# Designing a minibinder against the repressor Rex

Rex is a redox-sensing transcriptional repressor, and this version comes from Phycisphaerae bacteria.

Target sequence: MTPRVKIPKPTVKRLSLYLRELELLAERDQQTISSKQLGQTLGLTDAQVRKDLAYFGQFGYPGIGYRIPELVGQLKRILGTDRNWNAAVVGAGNIGRAVMPYGRFARKGFDIVAIFDAEPSVVGTEVANHKVRPMKDLPKLVKEREIKIGIVAVPAPGAQEVADKLIEAGVLGILNFAPVRLDVHDAVSVVSVDFSLSLEQLAFQISLGMTGSLDEEVER

Starting binder, 87 residues: GMTFDEFEVRLLRFLERIEESDDEDVGELTLPFPAPSREEFESFLRDLLLTVLILAAFFAPSWTFVGGRTEQDGNVYTVTLRFRRKR

Predicted starting complex, target first:
Amino acid sequence: MTPRVKIPKPTVKRLSLYLRELELLAERDQQTISSKQLGQTLGLTDAQVRKDLAYFGQFGYPGIGYRIPELVGQLKRILGTDRNWNAAVVGAGNIGRAVMPYGRFARKGFDIVAIFDAEPSVVGTEVANHKVRPMKDLPKLVKEREIKIGIVAVPAPGAQEVADKLIEAGVLGILNFAPVRLDVHDAVSVVSVDFSLSLEQLAFQISLGMTGSLDEEVER
Amino acid sequence: GMTFDEFEVRLLRFLERIEESDDEDVGELTLPFPAPSREEFESFLRDLLLTVLILAAFFAPSWTFVGGRTEQDGNVYTVTLRFRRKR
Repeated sequence: MTPRVKIPKPTVKRLSLYLRELELLAERDQQTISSKQLGQTLGLTDAQVRKDLAYFGQFGYPGIGYRIPELVGQLKRILGTDRNWNAAVVGAGNIGRAVMPYGRFARKGFDIVAIFDAEPSVVGTEVANHKVRPMKDLPKLVKEREIKIGIVAVPAPGAQEVADKLIEAGVLGILNFAPVRLDVHDAVSVVSVDFSLSLEQLAFQISLGMTGSLDEEVER
Repeated sequence: GMTFDEFEVRLLRFLERIEESDDEDVGELTLPFPAPSREEFESFLRDLLLTVLILAAFFAPSWTFVGGRTEQDGNVYTVTLRFRRKR
């Protein structure tokens, strides 16, 4: 395996687009694609696609183009999505309980392996087949389970303290669902989820016009 | 009809497009979803909400998901997702 290569941000975005399109095509049993075809799908030139992919080695075959399963594997290695990233959720409230069973994380290489809460009455209860652990267990479990991602799902007042504890325990990235900006040092990546309404309110709003007659049925 | 994986790809393309745009302050994405029943669509909707919120955070951090609506025609649920650029 060659050493990891620095990837410029614009190139990372394009490689991510390539990977996602190729994964969809692989699900449809397409075996090959030309750089021209891939570029056309993504609004990129044939030359740009070839340049991007050639940066990381010889992936194409003359007269064939790229073999999609092979290219998918190589792009996953380059982007770091070929490995599991163990994650822990802090906060067993509405957000944490929604995140724990969310199966799309596994498809992205995230395994949620623990959930924590500071509230004694919540500790020991079960969420999505995980027992809620007390915060005091966090440093030990982060080490034992090689947890690299912290998911902050507590209300705003506790979010910074939770983030601090996750970072002290050794996580490398934070996915923040709390409605506050976290103050963290540059070595830790933070992605903040922003939403204007609660999860329940958003779900209700999206379902409002579902039948077109739901409100009519309720109004008797 | 559209699978969740196909939805995810089209959502990602949309999010990356609006994030790179300088001219737009409002964006909408409308996609059809076949589902055999309302119960199955409602179960799908819960995963859809988390997917939209998480992917927007990664790929369109300049934007906020502000809501949506669904219209049903037979076994097809047409979902409209609305986004607004942050100040």

The site includes a charged helical region of Rex around Arg14, Arg20 and Arg28, a stretch from Ala98 to Lys108, and a largely hydrophobic run from Val191 to Met210. The binder meets it with two helices and part of a sheet.

Every structure and binding effect here is computed, and none is measured. Each mutant is built on the best design so far, the incumbent, and compared with it. Mutations always refer to the binder.

## D47E

Problem: What does a longer acid do at position 47, in the second helix?

Solution: D47E leaves predicted affinity about the same. Asp47 rests against Rex's Tyr102, and glutamate keeps that contact while also reaching Arg104, though without a salt bridge. The starting design remains the incumbent.

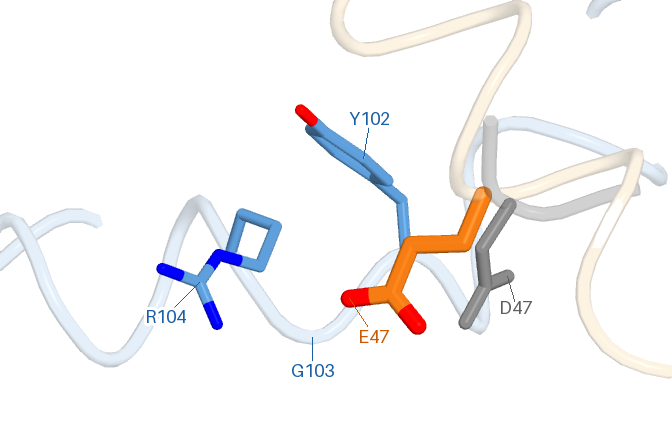
D47E near Tyr102 and Arg104, with the old side chain in gray, the new one in orange and target residues in blue. These views use one predicted model apiece and draw its polar contacts as dashes; the description keeps to bonds found in a majority of the models.

## F58Y

Problem: How does an added hydroxyl affect the second helix's Phe58?

Solution: F58Y is predicted to bind better. Phenylalanine touches Rex's Val191. Tyrosine keeps this contact, leans on Lys13 and gains a backbone hydrogen bond with it. A ring with a polar tip plausibly suits this border between hydrophobic and charged surfaces. The binder's Ile54 also picks up Rex's Leu175, and this mutant becomes the incumbent.

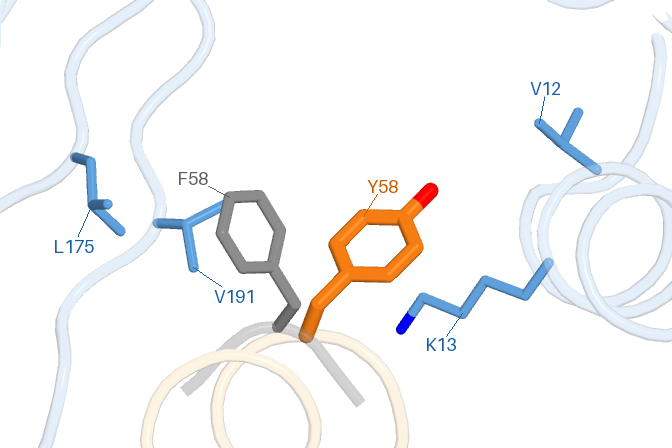
F58Y beside the target's Lys13, Leu175 and Val191.

## G68V

Problem: What happens when Gly68, in the second strand, gains a side chain?

Solution: Predicted affinity decreases with G68V. Glycine only grazes Rex's Gln205, Ile206 and Leu214, and valine finds no lasting contact. The binder's Thr70 loses its hydrogen bond to the Ile206 backbone, suggesting that the branched side chain disturbs how the strand lies.

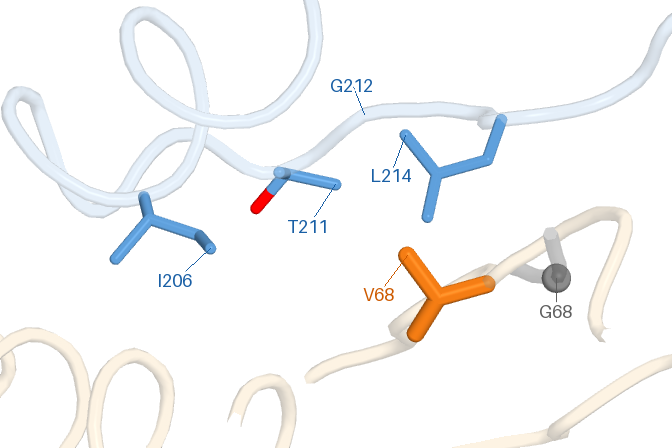
G68V near the target's Ile206 and Leu214.

## L53F

Problem: How does an aromatic ring compare with Leu53 in the second helix?

Solution: L53F is predicted to bind far worse. Leucine sits against Rex's Val193 and Phe195, and phenylalanine adds Leu199 and Leu202. However, the binder's Leu50 loses Ala98, and its Thr51 loses a backbone hydrogen bond with Tyr102. The ring may wedge the helix out of position, so more contacts need not mean a better fit.

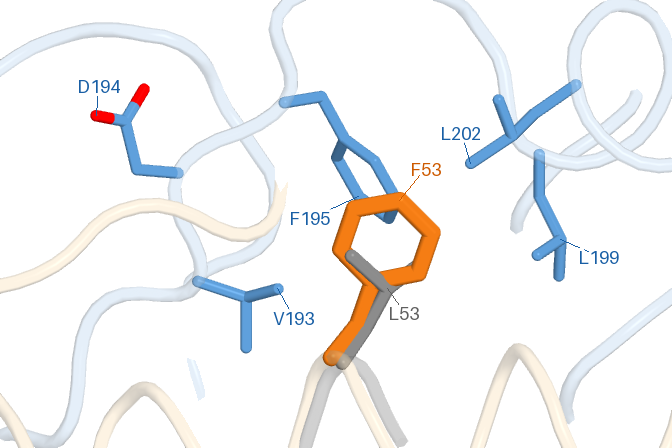
L53F among the target's Val193, Phe195, Leu199 and Leu202.

## D47E with Tyr58 in place

Problem: What does glutamate at 47 do now that the incumbent carries F58Y?

Solution: This time D47E makes predicted binding weaker. As before, contact with Rex's Tyr102 extends to include Arg104, so the contacts do not explain the different result. Asp47 stays.

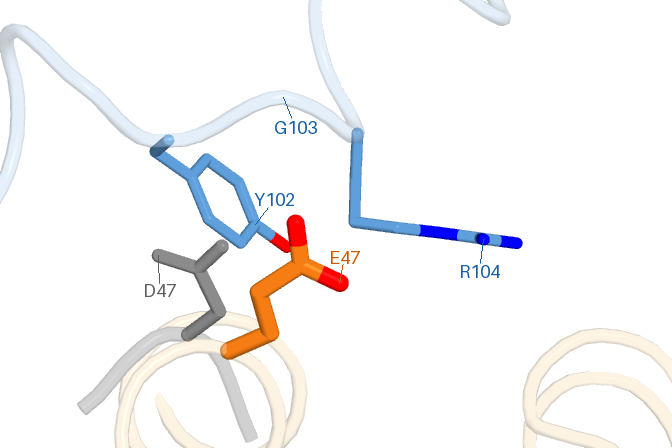
D47E beside the target's Tyr102 and Arg104.

## L12W

Problem: What follows from putting tryptophan at position 12, in the first helix?

Solution: Predicted affinity decreases sharply with L12W. Leucine nestles against Rex's Leu17 and Arg20, while tryptophan also spreads onto Ser16 and Lys108. Meanwhile, the binder's Leu50 loses Leu199 and its Tyr58 loses Val191. The bulky ring probably unseats the second helix.

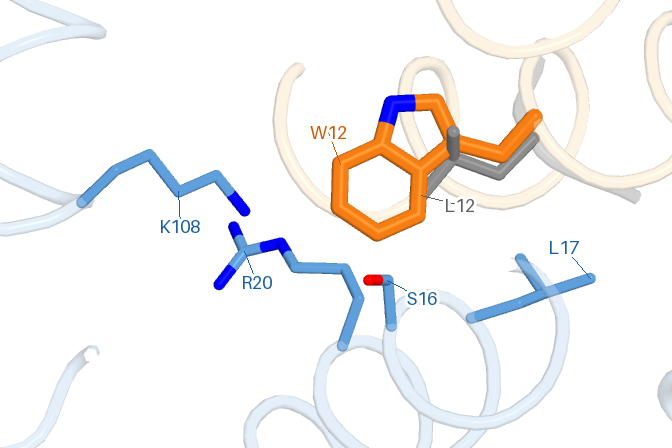
L12W with the target's Ser16, Leu17, Arg20 and Lys108.

## A57S

Problem: How does a small polar residue fare in place of the second helix's Ala57?

Solution: A57S is predicted to diminish binding. Serine retains alanine's contact with Rex's Val193 and adds a hydrogen bond to the Asp194 backbone. Yet the binder's Leu50 and Thr51 lose the same interactions as with L53F. This spot may be too snug for even an extra hydroxyl.

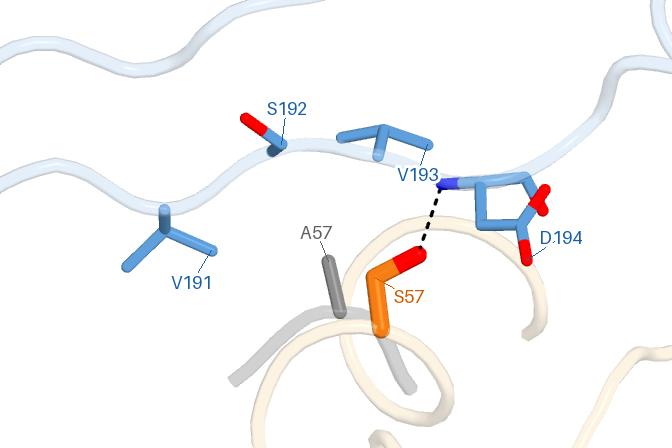
A57S next to the target's Val193 and Asp194.

## E16I

Problem: What comes of swapping the first helix's Glu16 for a hydrophobic residue?

Solution: Predicted affinity increases with E16I. Glutamate only brushes Rex's Arg14, Leu17 and Leu44, whereas isoleucine settles against Lys13, Arg14 and Leu17. Lysine and arginine have long hydrocarbon stems, which likely join the leucine to form a nonpolar patch.

Nearby, the binder's Glu20 gains a salt bridge with Arg14, and its Arg13 gains a hydrogen bond to the Leu42 backbone. The incumbent is now F58Y/E16I.

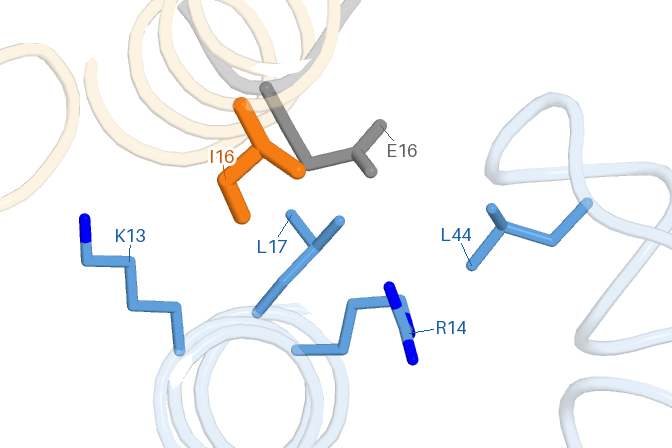
E16I beside the target's Lys13, Arg14 and Leu17.

## T64S

Problem: Does the methyl group of Thr64, in the second strand, matter?

Solution: Predicted binding is essentially unchanged by T64S. Threonine forms a hydrogen bond with Rex's Asp194, which serine scarcely reaches. That bond seems to contribute little, and the incumbent stands.

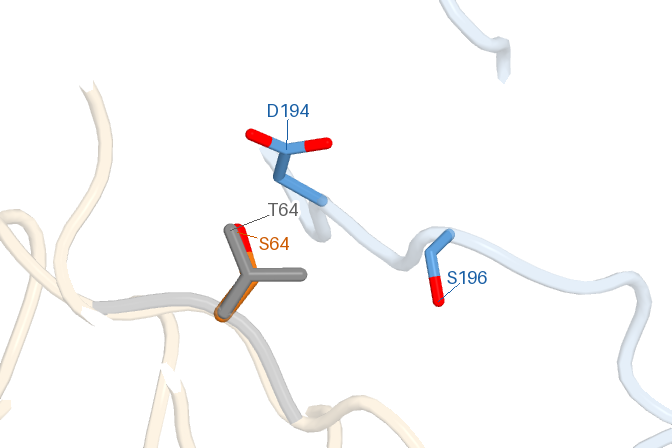
T64S near the target's Asp194 and Ser196.

## T70V

Problem: What if Thr70, on the same strand, trades its hydroxyl for a methyl?

Solution: T70V is predicted to bind about as well as the incumbent. The hydrogen bond to the backbone of Rex's Ile206 gives way to nonpolar contact with Ile206 and Met210, perhaps an even exchange. Thr70 is retained.

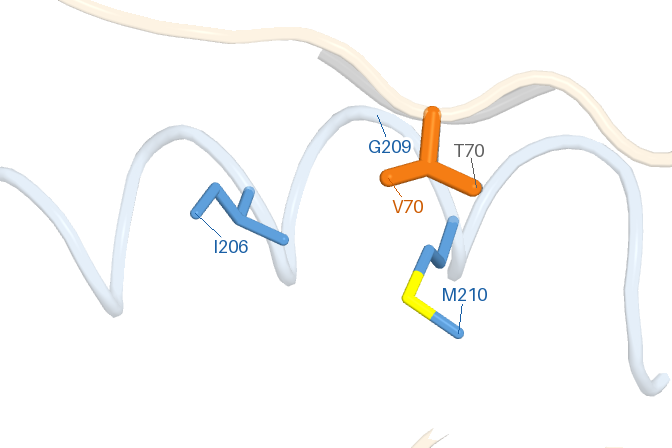
T70V with the target's Ile206 and Met210.

## S43A

Problem: What does alanine do in place of Ser43 in the second helix?

Solution: Predicted affinity holds steady with S43A. Alanine generally favors helices, but neither residue has a lasting contact with Rex. The mutation is not carried forward.

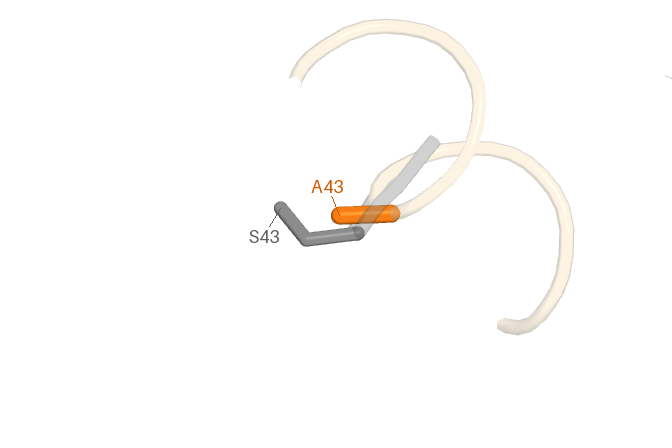
S43A, with no target residue close enough to be drawn.

## E6R

Problem: What is the effect of reversing the charge at Glu6 in the first helix?

Solution: Predicted binding is much weaker with E6R. Glutamate touches Rex's Leu24 and forms a salt bridge with Arg28. Arginine keeps Leu24 and pairs with Glu21, but places a positive charge next to Arg28. That repulsion, along with several interactions lost elsewhere, probably outweighs the new pairing.

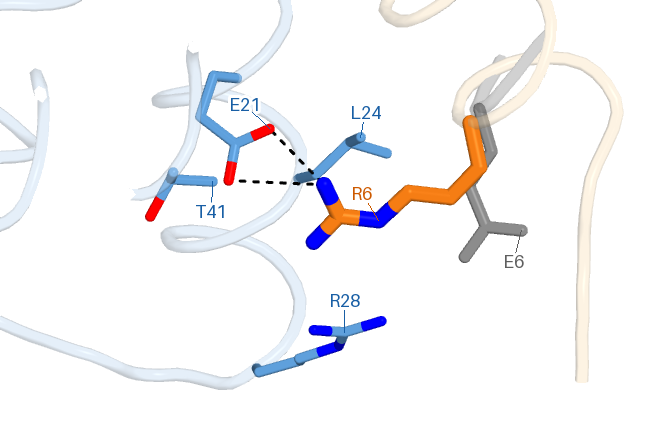
E6R among the target's Glu21, Leu24 and Arg28.

## L12I

Problem: How does leucine's isomer behave at position 12?

Solution: L12I makes no real difference to predicted affinity. Both side chains touch Rex's Leu17 and Arg20. Together with L12W, this suggests that size matters more here than branching. The incumbent keeps Leu12.

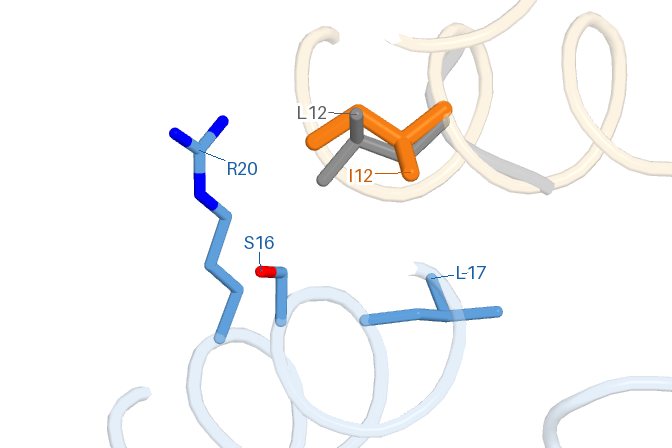
L12I against the target's Leu17 and Arg20.

## E8G

Problem: What happens when the first helix's Glu8 loses its side chain?

Solution: E8G is predicted to diminish binding severely. Glutamate forms salt bridges with Rex's Arg104 and Lys108, while the mutant cannot be placed reliably, leaving its contacts uncertain. Glycine removes the charge and also tends to destabilize helices, so either effect could be responsible.

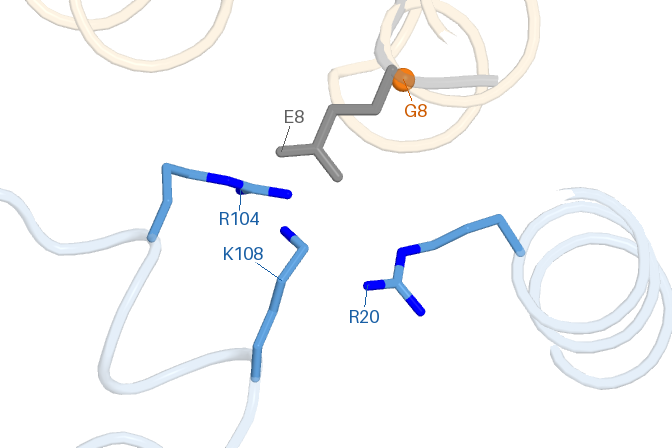
E8G laid onto the earlier design's pose, near the target's Arg104 and Lys108.

## E19S

Problem: How does a short, neutral residue compare with Glu19 in the first helix?

Solution: With E19S, predicted binding stays level. Glutamate just skims Rex's Lys13, and serine makes no consistent contact. The binder's Tyr58 also loses its interactions with Lys13, which cautions against crediting those alone for the earlier gain. The incumbent is unchanged.

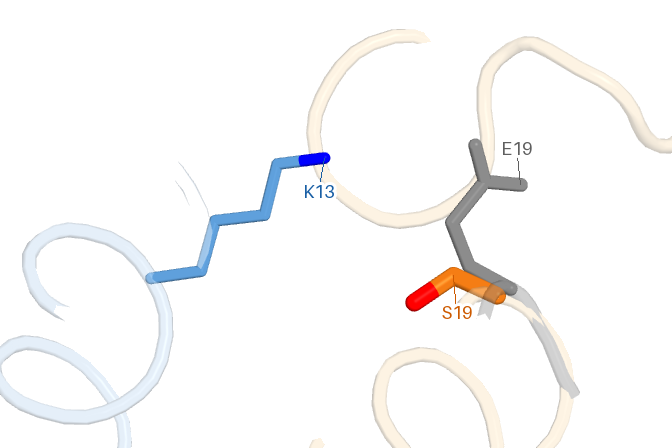
E19S near the target's Lys13.

## A57Y

Problem: What does a large aromatic residue do at position 57?

Solution: Predicted affinity decreases steeply with A57Y. Alanine touches Rex's Val193, while tyrosine spans Ser192, Val193 and Asp194. The binder shifts, and its Leu49, Ile54 and Tyr58 lose Leu199, Leu175 and Val191, respectively. Like A57S, this points to a space best suited to a very small nonpolar residue.

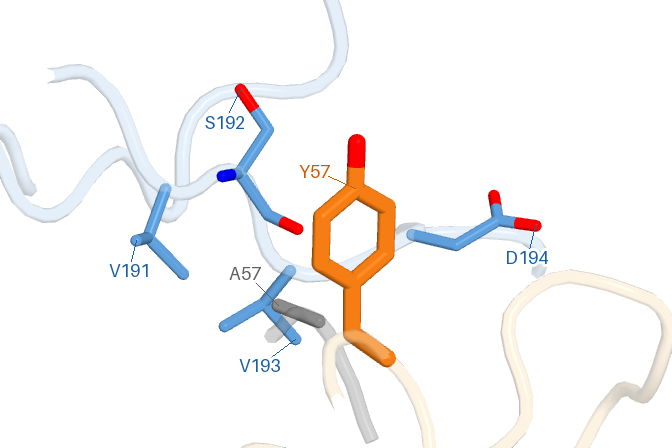
A57Y along the target's Ser192, Val193 and Asp194.

## L50Y

Problem: How does tyrosine fare in place of the second helix's Leu50?

Solution: L50Y is predicted to bind worse. Leucine lies against Rex's Ala98, Val99 and Tyr102, and tyrosine extends to Phe177 and Leu199 as well. The contacts show no obvious penalty, though burying a hydroxyl among nonpolar residues may be costly.

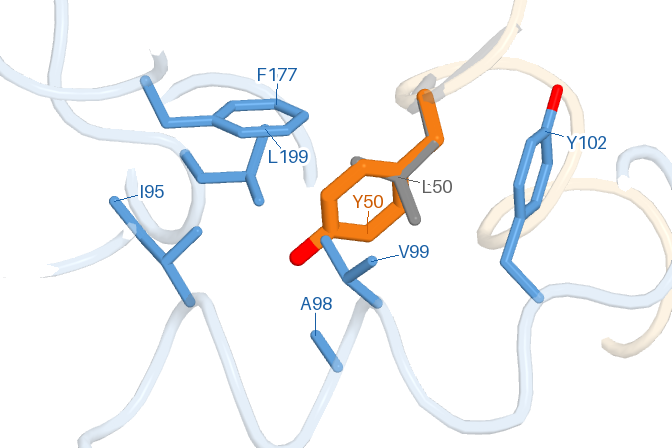
L50Y among the target's Ala98, Val99, Tyr102, Phe177 and Leu199.

## The final design

The best design is F58Y/E16I. Its predicted binding is far stronger than the starting binder's, and its interface is modelled with confidence.

Final sequence: GMTFDEFEVRLLRFLIRIEESDDEDVGELTLPFPAPSREEFESFLRDLLLTVLILAAYFAPSWTFVGGRTEQDGNVYTVTLRFRRKR

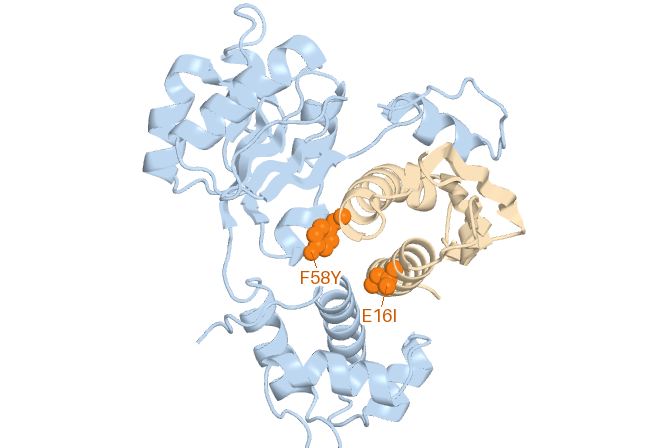
The final complex, with the target in pale blue, the binder in pale orange and the side chains changed by F58Y/E16I as orange spheres.

## What Rex wants from a binder

On the first helix, the predictions favor acids facing Rex's basic residues: Glu6 for Arg28, and Glu8 for Arg104 and Lys108. They also favor medium-sized hydrophobic residues around Rex's Leu17, with leucine or isoleucine at binder position 12 and isoleucine at 16.

The second helix supplies the modelled hydrophobic core through Leu49, Leu50, Leu53 and Ile54, although only positions 50 and 53 are probed here. The predictions prefer leucine at both, alanine at 57, and tyrosine at 58, between Rex's Val191 and Lys13. Aspartate is the safer choice at 47, while positions 19, 43, 64 and 70 tolerate the substitutions tried.

The predictions argue against large aromatic rings at 12, 50, 53 and 57, serine at 57, valine at 68, arginine at 6 and glycine at 8. Overall, they favor matched charges and side chains that fit without displacing their neighbors.